The target was a DUF6415 family natural product biosynthesis protein from Streptomyces.

Target sequence: MRATTRRLLLADAEPPSPQDLETLTLRLRGYMMLAIPVVETAALSWPKDDVPRACALACIGEARMRLRLEPRNGTLPAGIRHAQRLARSVNALCDHYQTVGCEHR

Starting nanobody, numbered sequentially along the chain: QVQLQESGGGLVQAGGSLRLSCAASGSISSIDGGGWYRQAPGKEREFVAAIFDFLPPGYADSVKGRFTISRDNAKNTVYLQMNSLKPEDTAVYYCAVVAYSGTYDLYWGQGTQVTVSS

Predicted structure:
Amino acid sequence: MRATTRRLLLADAEPPSPQDLETLTLRLRGYMMLAIPVVETAALSWPKDDVPRACALACIGEARMRLRLEPRNGTLPAGIRHAQRLARSVNALCDHYQTVGCEHR
Amino acid sequence: QVQLQESGGGLVQAGGSLRLSCAASGSISSIDGGGWYRQAPGKEREFVAAIFDFLPPGYADSVKGRFTISRDNAKNTVYLQMNSLKPEDTAVYYCAVVAYSGTYDLYWGQGTQVTVSS
């Protein structure tokens, strides 16, 4: 998964073809759908005033919003920007899980 | 085209164990991740467990310590070992996987019934 997000987010990354973009977008959406409940469950195990919990839940809220959005225009640059937003959410979900998933934090 | 086949469900006494399998078939070259969800009659589908290619597996609080998710990438199969089963674990269990078959997609199984008697 990190290789997929790097492909979209590195400054020198070549733009994906339209077919590659569709494949990457579906992969990112699938991963977000699997990861959101895992991160949410881990975050909710902490007290309501826990700062890392609040940050993880905010990330999840943003990820859910992005999953509801469909690309509205068919231009390649707009599709790339949408996929990049999904990739940032995937990376953030992974980073938050490393924090809120730690039993001895 | 990818198809998921769940197996290993059935009737078991409370305290017993079951192992669910979710085998992906068709033109599959890789699985990025998988999960198990369940739905009891009259309830919404709920998360049970998920396994990832580079993160630790995650579990719902209600199953932690009793259930273990695993995978065998050579067989494109995801497993759920369910120990210390309780009547409240009774549900249809669905697997989901993110898999590559010329493109990536999220695939869902048809479900397998698990019934835990007291």
């Amino acid at each position: 998964m990190r290789a997929t997000t790097r492909r979209l987010l590195l400054a020198d990354a070549e733009p994906p073809s339209p077919q590659d973009l569709e494949t990457l977008t579906l992969r990112l959406r699938g991963y977000m759908m699997l990861a959101i409940p895992v991160v949410e469950t881990a975050a909710l195990s902490w007290p309501k005033d826990d700062v890392p919990r609040a940050c993880a839940l905010a990330c999840i809220g943003e990820a859910r919003m992005r999953l509801r959005l469909e690309p509205r225009n068919g231009t390649l640059p707009a599709g790339i920007r949408h996929a990049q937003r999904l990739a940032r959410s995937v990376n953030a979900l992974c980073d938050h899980y490393q924090t809120v998933g730690c039993e001895h934090r | 085209q990818v198809q998921l086949q769940e197996s290993g469900g059935g009737l078991v006494q409370a305290g017993g164990s079951l192992r669910l399998s979710c085998a992906a078939s068709g033109s599959i070259s890789s699985i990025d991740g998988g999960g198990w969800y369940r739905q009891a009659p009259g309830k919404e589908r709920e998360f049970v467990a998920a396994i990832f290619d580079f993160l630790p597996p995650g579990y719902a609080d209600s199953v932690k310590g009793r259930f273990t998710i695993s995978r065998d990438n050579a067989k494109n199969t995801v497993y759920l070992q369910m120990n210390s089963l309780k009547p409240e674990d009774t549900a249809v269990y669905y697997c989901a996987v993110v898999a590559y078959s010329g493109t990536y997609d999220l695939y869902w199984g048809q479900g397998t019934q698990v019934t835990v008697s007291s």

All structures and effects on binding described here were computed predictions, not measurements.

## Step 1: G33R, T103L and L106F

In the binder, G33 of CDR1 grazed target L34, while in CDR3, T103 hydrogen-bonded to target T23 and L106 packed against target M33 and L34. With these positions swapped, the modelled interface deteriorated sharply. No reliable pose emerged, so the damage could not be traced to any one swap.

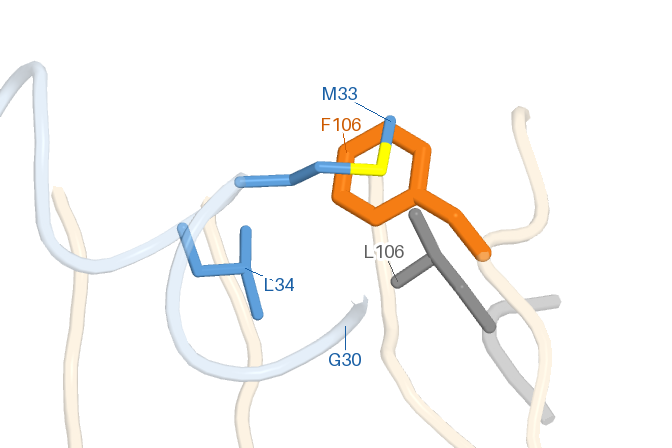
L106F beside target G30, M33 and L34, with the old side chain gray, the new one orange and target residues blue. Dashes in these pictures mark polar contacts in a single prediction; the text follows the consensus of the predictions, so the two can differ.

## Step 2: L55W and P57Y

Both swaps lay in CDR2, where L55 rested on target C94 and Y97, and P57 made a backbone hydrogen bond to Y97. The modelled interface deteriorated greatly. W55 left Y97 for target M1, A35 and L93, though it kept C94, and Y57 lost the hydrogen bond. Binder F52 and F54 also lost contacts, suggesting that the large rings displaced the loop.

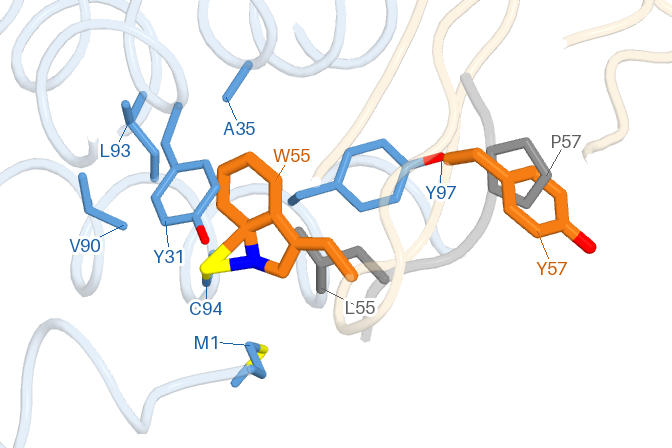
L55W and P57Y among target residues including M1, A35, L93, C94 and Y97.

## Step 3: G34V and G58H

Binder G34 in CDR1 lightly touched target L34, and G58 in CDR2 brushed target V38 and Y97. Replacing them caused a severe deterioration of the modelled interface, with no dependable pose. Glycine fits tight spaces and unusual backbone angles, and either position may have needed those properties.

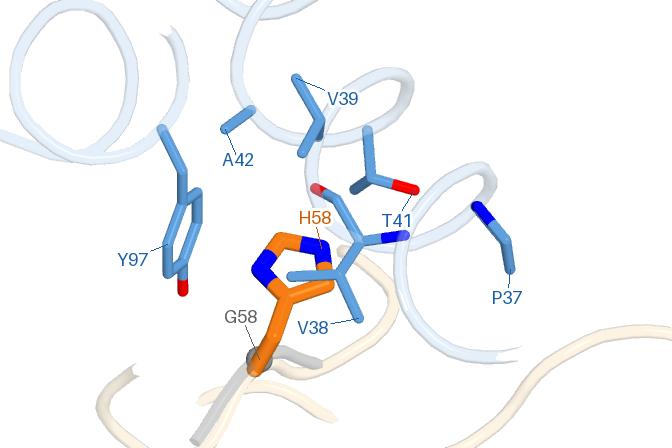
G58H laid onto the parent's pose, near target V38 and Y97.

## Step 4: A50Q and F52Y

In CDR2, A50 just reached target L34 and V38, while F52 packed against target Y31, L34, A35 and V38. The modelled interface deteriorated heavily, and the binder could not be placed with confidence. Both swaps brought polar groups to a largely nonpolar patch, where burying them was probably costly.

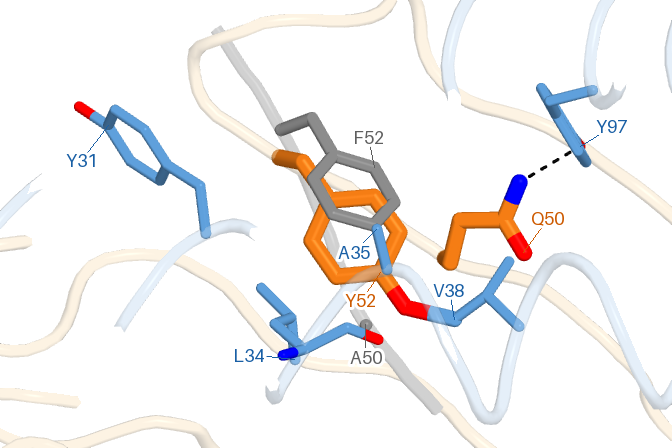
F52Y and A50Q with target Y31, L34, A35, V38 and Y97.

## Step 5: P56L and V98L

P56 in CDR2 lay against target Y97, and V98 in CDR3 against target G30 and L34. The modelled interface improved, and this variant became the parent sequence. L56 made a backbone hydrogen bond to Y97, while L98 packed on target G30 and Y31. Removing proline may have freed the backbone, or the longer side chain at 98 may have fitted the helix better.

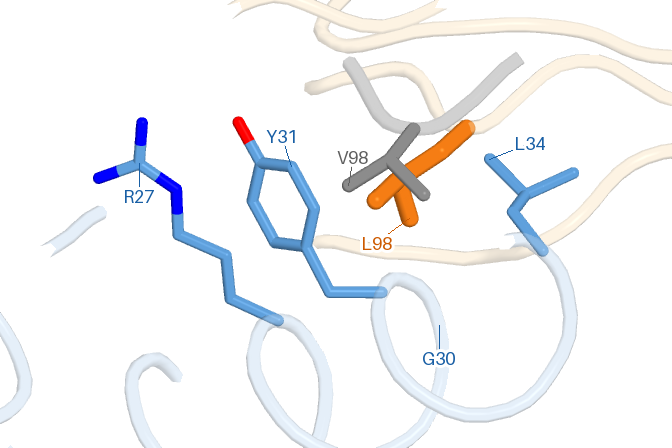
V98L facing target R27, G30, Y31 and L34.

## Step 6: L55V and Y104F

Binder L55 contacted target C94 and Y97, while Y104 in CDR3 lay along target T23, L26 and R27 and hydrogen-bonded to R27. Trimming both made the modelled interface deteriorate. The shorter V55 no longer reached C94, and F104 kept its packing but, lacking a hydroxyl, lost the hydrogen bond. Either loss could have accounted for the result.

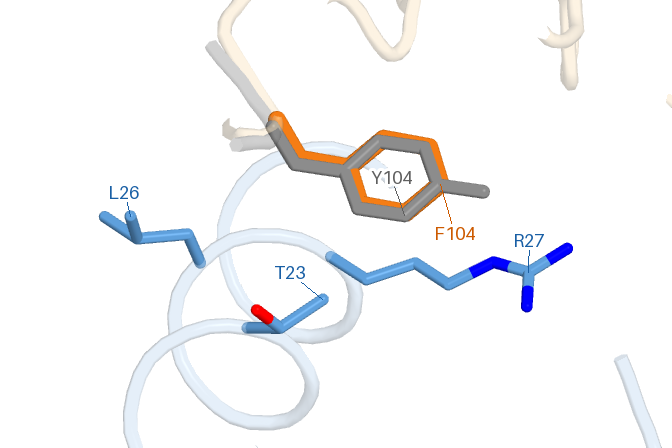
Y104F alongside target T23, L26 and R27.

## Step 7: G33Y and G58Q

Binder G33 had only slight contact with target L34, as did G58 with target V38 and Y97. A large deterioration of the modelled interface followed, leaving no trustworthy pose. As in steps 1 and 3, these glycines may have had little room for long or bulky replacements.

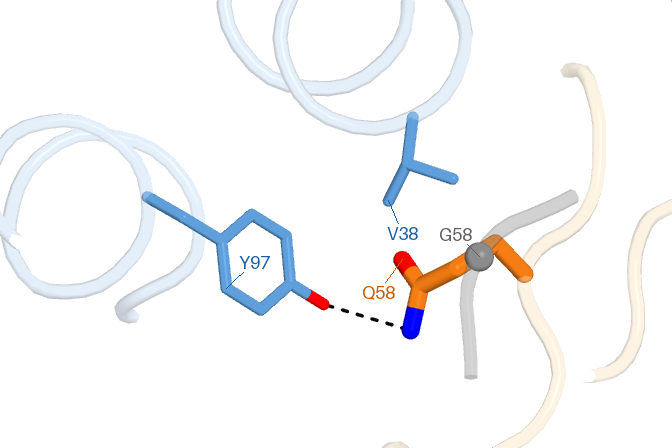
G58Q near target V38 and Y97.

## Step 8: G33S and L56E

Binder G33 still skimmed target L34, and L56 bonded through its backbone to target Y97. Here the modelled interface improved, and both swaps entered the parent sequence. S33 lightly touched target Y31 and L34, while E56 only brushed Y97. These contacts did not explain the gain, although serine was evidently small enough to be accommodated.

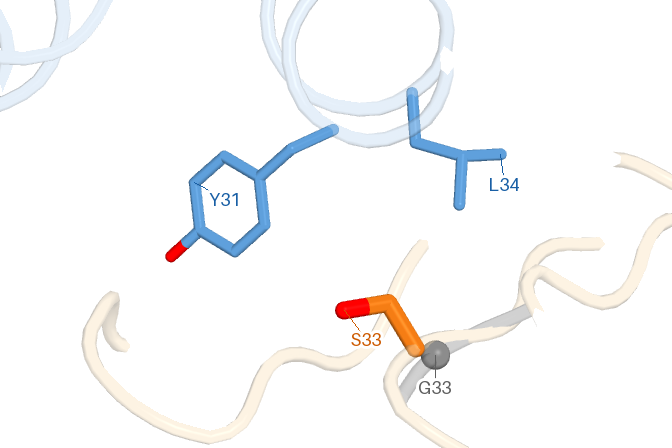
G33S next to target Y31 and L34.

## Step 9: D32G and E56Y

D32 in CDR1 formed a salt bridge with target R27, and binder E56 grazed target Y97. The modelled interface deteriorated. Y56 gained packing and a backbone hydrogen bond with Y97, but G32 made no stable contact, and binder Y104 slipped off target L26. Losing the salt bridge with nothing to replace it may have outweighed the new packing.

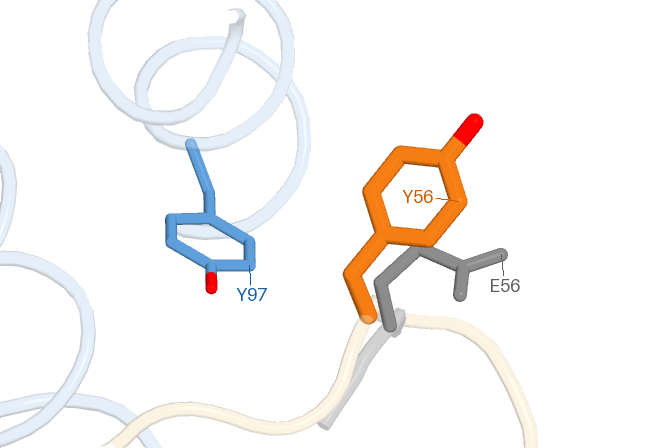
E56Y beside target Y97.

## Step 10: D32Q, Y104K and D105G

Binder D32 paired with target R27, Y104 packed on target T23, L26 and R27, and D105 had no lasting target contact. The swaps improved the modelled interface and were carried into the parent sequence.

The new residues touched the target only lightly: Q32 at M1, R27 and Y31, K104 at L26, and G105 at L26 and R27. Elsewhere, binder D53 gained a hydrogen bond to target Y31, E56 a backbone bond to target Y97, and L106 packing on target G30, which L98 left. The benefit probably came from a resettling of the loops, which made the salt bridge and the ring at 104 dispensable.

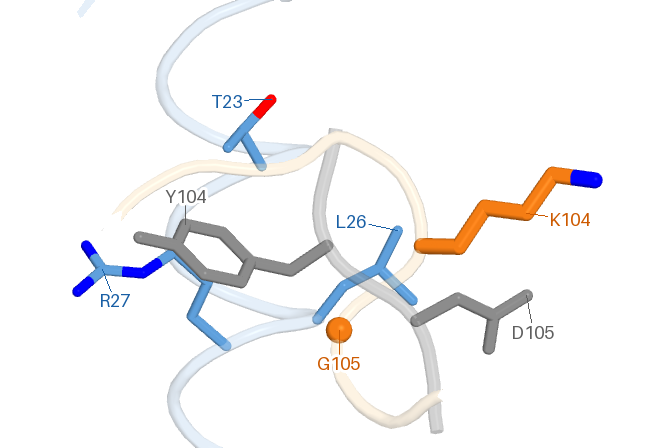
Y104K and D105G near target T23, L26 and R27.

## Step 11: G34L and G105W

Binder G34 sat at the edge of target L34, and G105 at the edge of target L26 and R27. The modelled interface deteriorated markedly. W105 packed on target T23, L26 and R27 and hydrogen-bonded to the T23 backbone, but the new leucine found no steady partner. Despite other added contacts, binder P57 lost its bond to target Y97, hinting that the extra bulk shifted the binder.

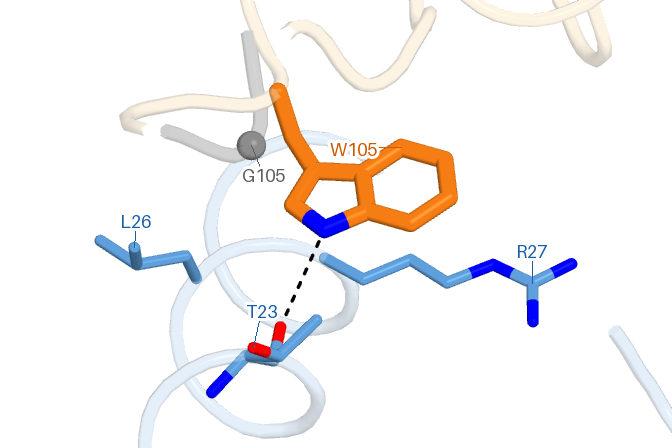
G105W against target T23, L26 and R27.

## Step 12: G34M and L106N

Binder G34 barely met target L34, whereas L106 covered target G30, M33 and L34. Deterioration of the modelled interface was severe, and no credible pose was found. Asparagine was probably too polar for that nonpolar surface, and methionine, like valine and leucine before it, may have been too large for position 34.

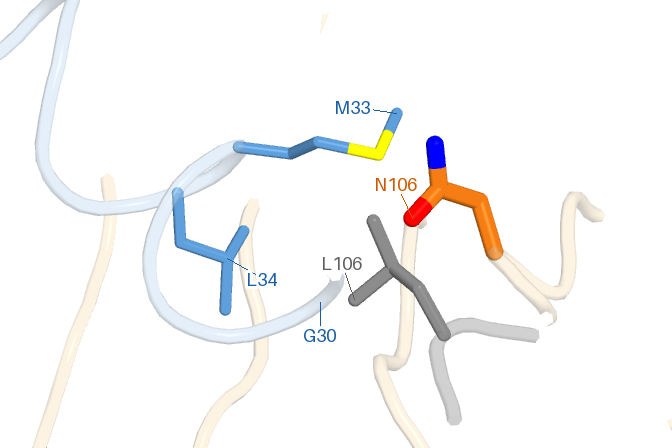
L106N laid onto the parent's pose, with target G30, M33 and L34.

## Step 13: S33G and D53E

Binder S33 brushed target Y31 and L34, and D53 in CDR2 hydrogen-bonded to target Y31 and the backbone of target M1. The modelled interface deteriorated substantially. E53 made neither bond and lay against target Y97 instead, while binder F54 lost target R2 and G33 grazed only L34. Glutamate may have been too long for the aspartate's site, although the swap at 33 also reversed part of an earlier improvement.

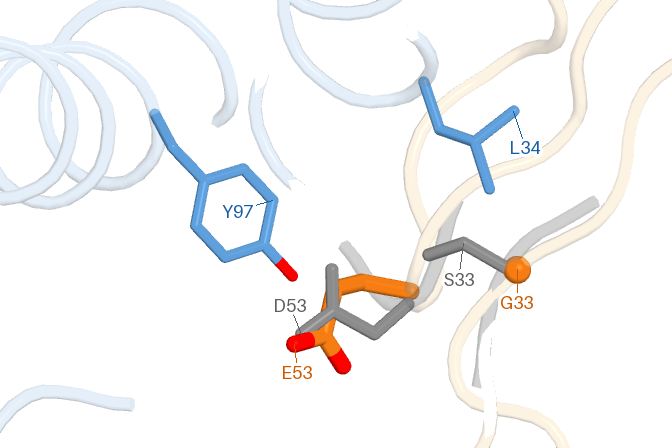
D53E and S33G with target L34 and Y97, the old binder laid onto the new pose.

## Step 14: A96L and L106M

In CDR3, A96 had no consistent target contact, and L106 packed on target G30, M33 and L34. The modelled interface was essentially unchanged, so the parent sequence was retained. L96 took up target L34, while M106 shifted to target L26, G30 and M33. Nonpolar packing seemed to have been redistributed without net benefit.

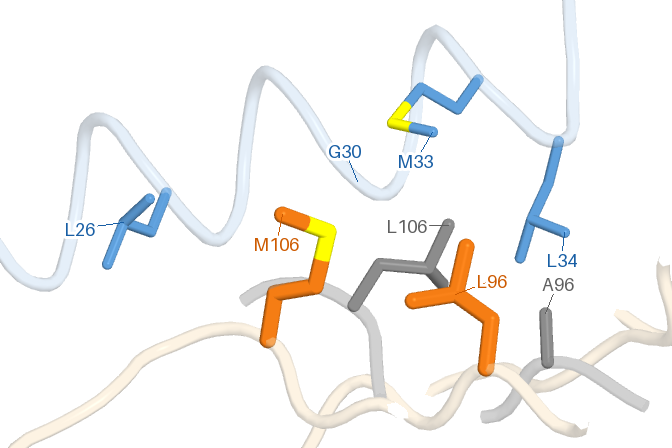
L106M and A96L along target L26, G30, M33 and L34.

## Step 15: A50V, E56I and G102Y

Binder A50 lightly touched target L34 and V38, E56 made a backbone bond to target Y97, and G102 in CDR3 skimmed target T23 and R27. With these swaps the modelled interface held about level, and none was kept. V50 packed on L34 and V38, I56 added packing to the Y97 bond, and Y102 made no stable contact. Modest nonpolar additions at 50 and 56 thus appeared tolerable.

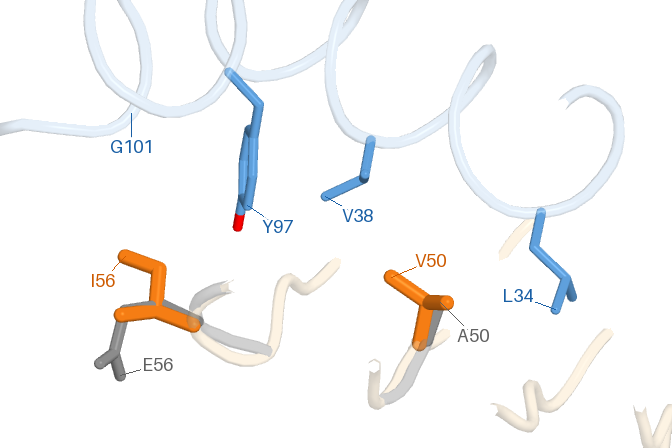
A50V and E56I with target L34, V38, Y97 and G101.

## Step 16: D53N, L55D and A96S

Binder D53 hydrogen-bonded to target M1 and Y31, L55 packed on target C94 and Y97, and A96 had no steady partner. The modelled interface deteriorated drastically, and the pose became unreliable. Placing a charge on the nonpolar site of L55 was a plausible cause, but the altered hydrogen bonding of asparagine could also have contributed.

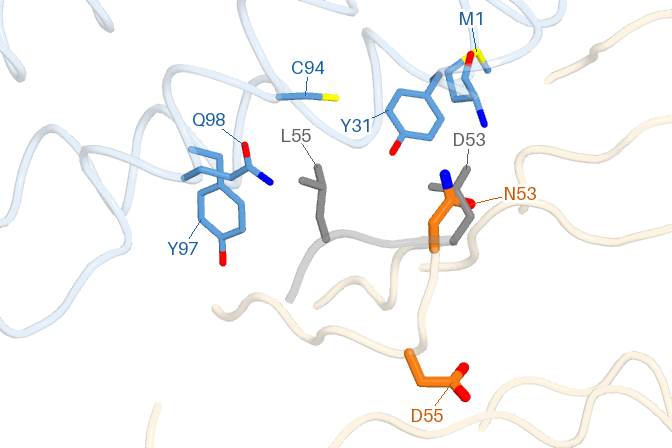
L55D and D53N laid onto the parent's pose, near target M1, Y31, C94, Y97 and Q98.

## Step 17: E56L and G105W

Binder E56 held its backbone bond to target Y97, and G105 grazed target L26 and R27. The modelled interface deteriorated steeply. L56 kept that bond, and W105 packed on L26 and R27 and bonded to the backbone of target T23, but binder D53 lost its bond to target Y31. Since leucine at 56 had been accepted in step 5, tryptophan was the likelier cause. Here, as in step 11, its local gains coincided with a lost hydrogen bond in CDR2.

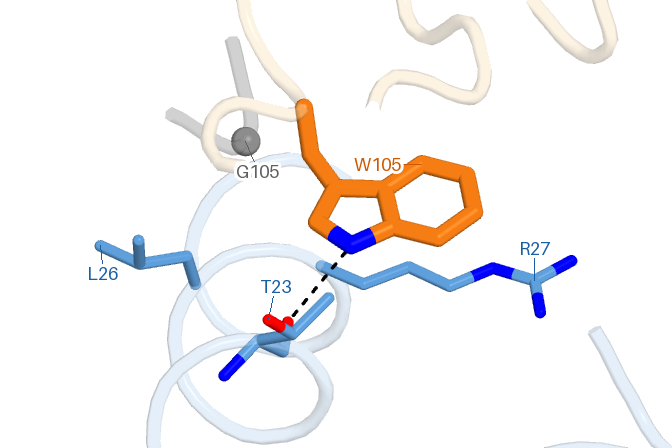
G105W with target T23, L26 and R27.

## The resulting design

The best design came from step 10 and carried D32Q, G33S, P56E, V98L, Y104K and D105G. Its modelled interface was confidently predicted and greatly improved over the start.

Its sequence was: QVQLQESGGGLVQAGGSLRLSCAASGSISSIQSGGWYRQAPGKEREFVAAIFDFLEPGYADSVKGRFTISRDNAKNTVYLQMNSLKPEDTAVYYCAVLAYSGTKGLYWGQGTQVTVSS

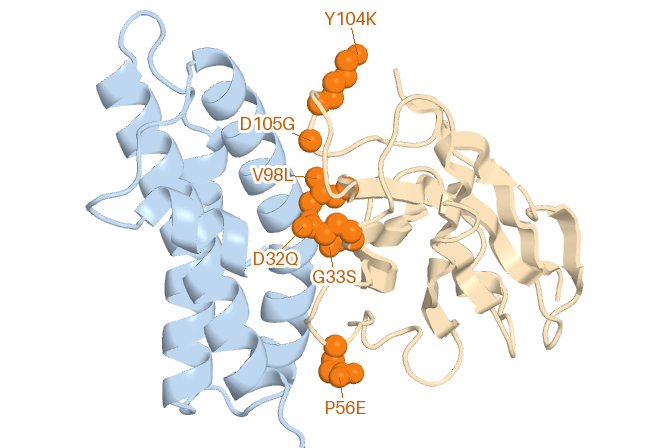
The whole final complex, with the target pale blue, the binder pale orange and side chains that differ from the start as orange spheres.

The predictions favored nonpolar coverage of the target's helical surface from G30 to V38. Binder F52 lay over Y31, L34, A35 and V38, flanked by framework Y37 on L34 and F47 on P37 and V38. From CDR3, L98 packed on target R27 and Y31, Y100 made a backbone bond to R27, and L106 covered G30, M33 and L34. Methionine at 106 and valine at 50 were tolerated, whereas variants with added polarity at 50, 52 or 106 fared poorly.

In CDR2, the predictions favored aspartate at 53 for hydrogen bonds to target M1 and Y31, phenylalanine at 54 against R2 and C94, and leucine at 55 against C94 and Y97. Backbone bonds from binder positions 56 and 57 held Y97, and position 56 accepted either charged or aliphatic side chains.

Although no swap was tested alone, the predictions also favored keeping small residues small: serine at binder position 33 and glycine at 34, 58 and 105. Bulk at these positions was best avoided, even where it added contacts, as were changes that disturbed the hydrogen bonds of CDR2.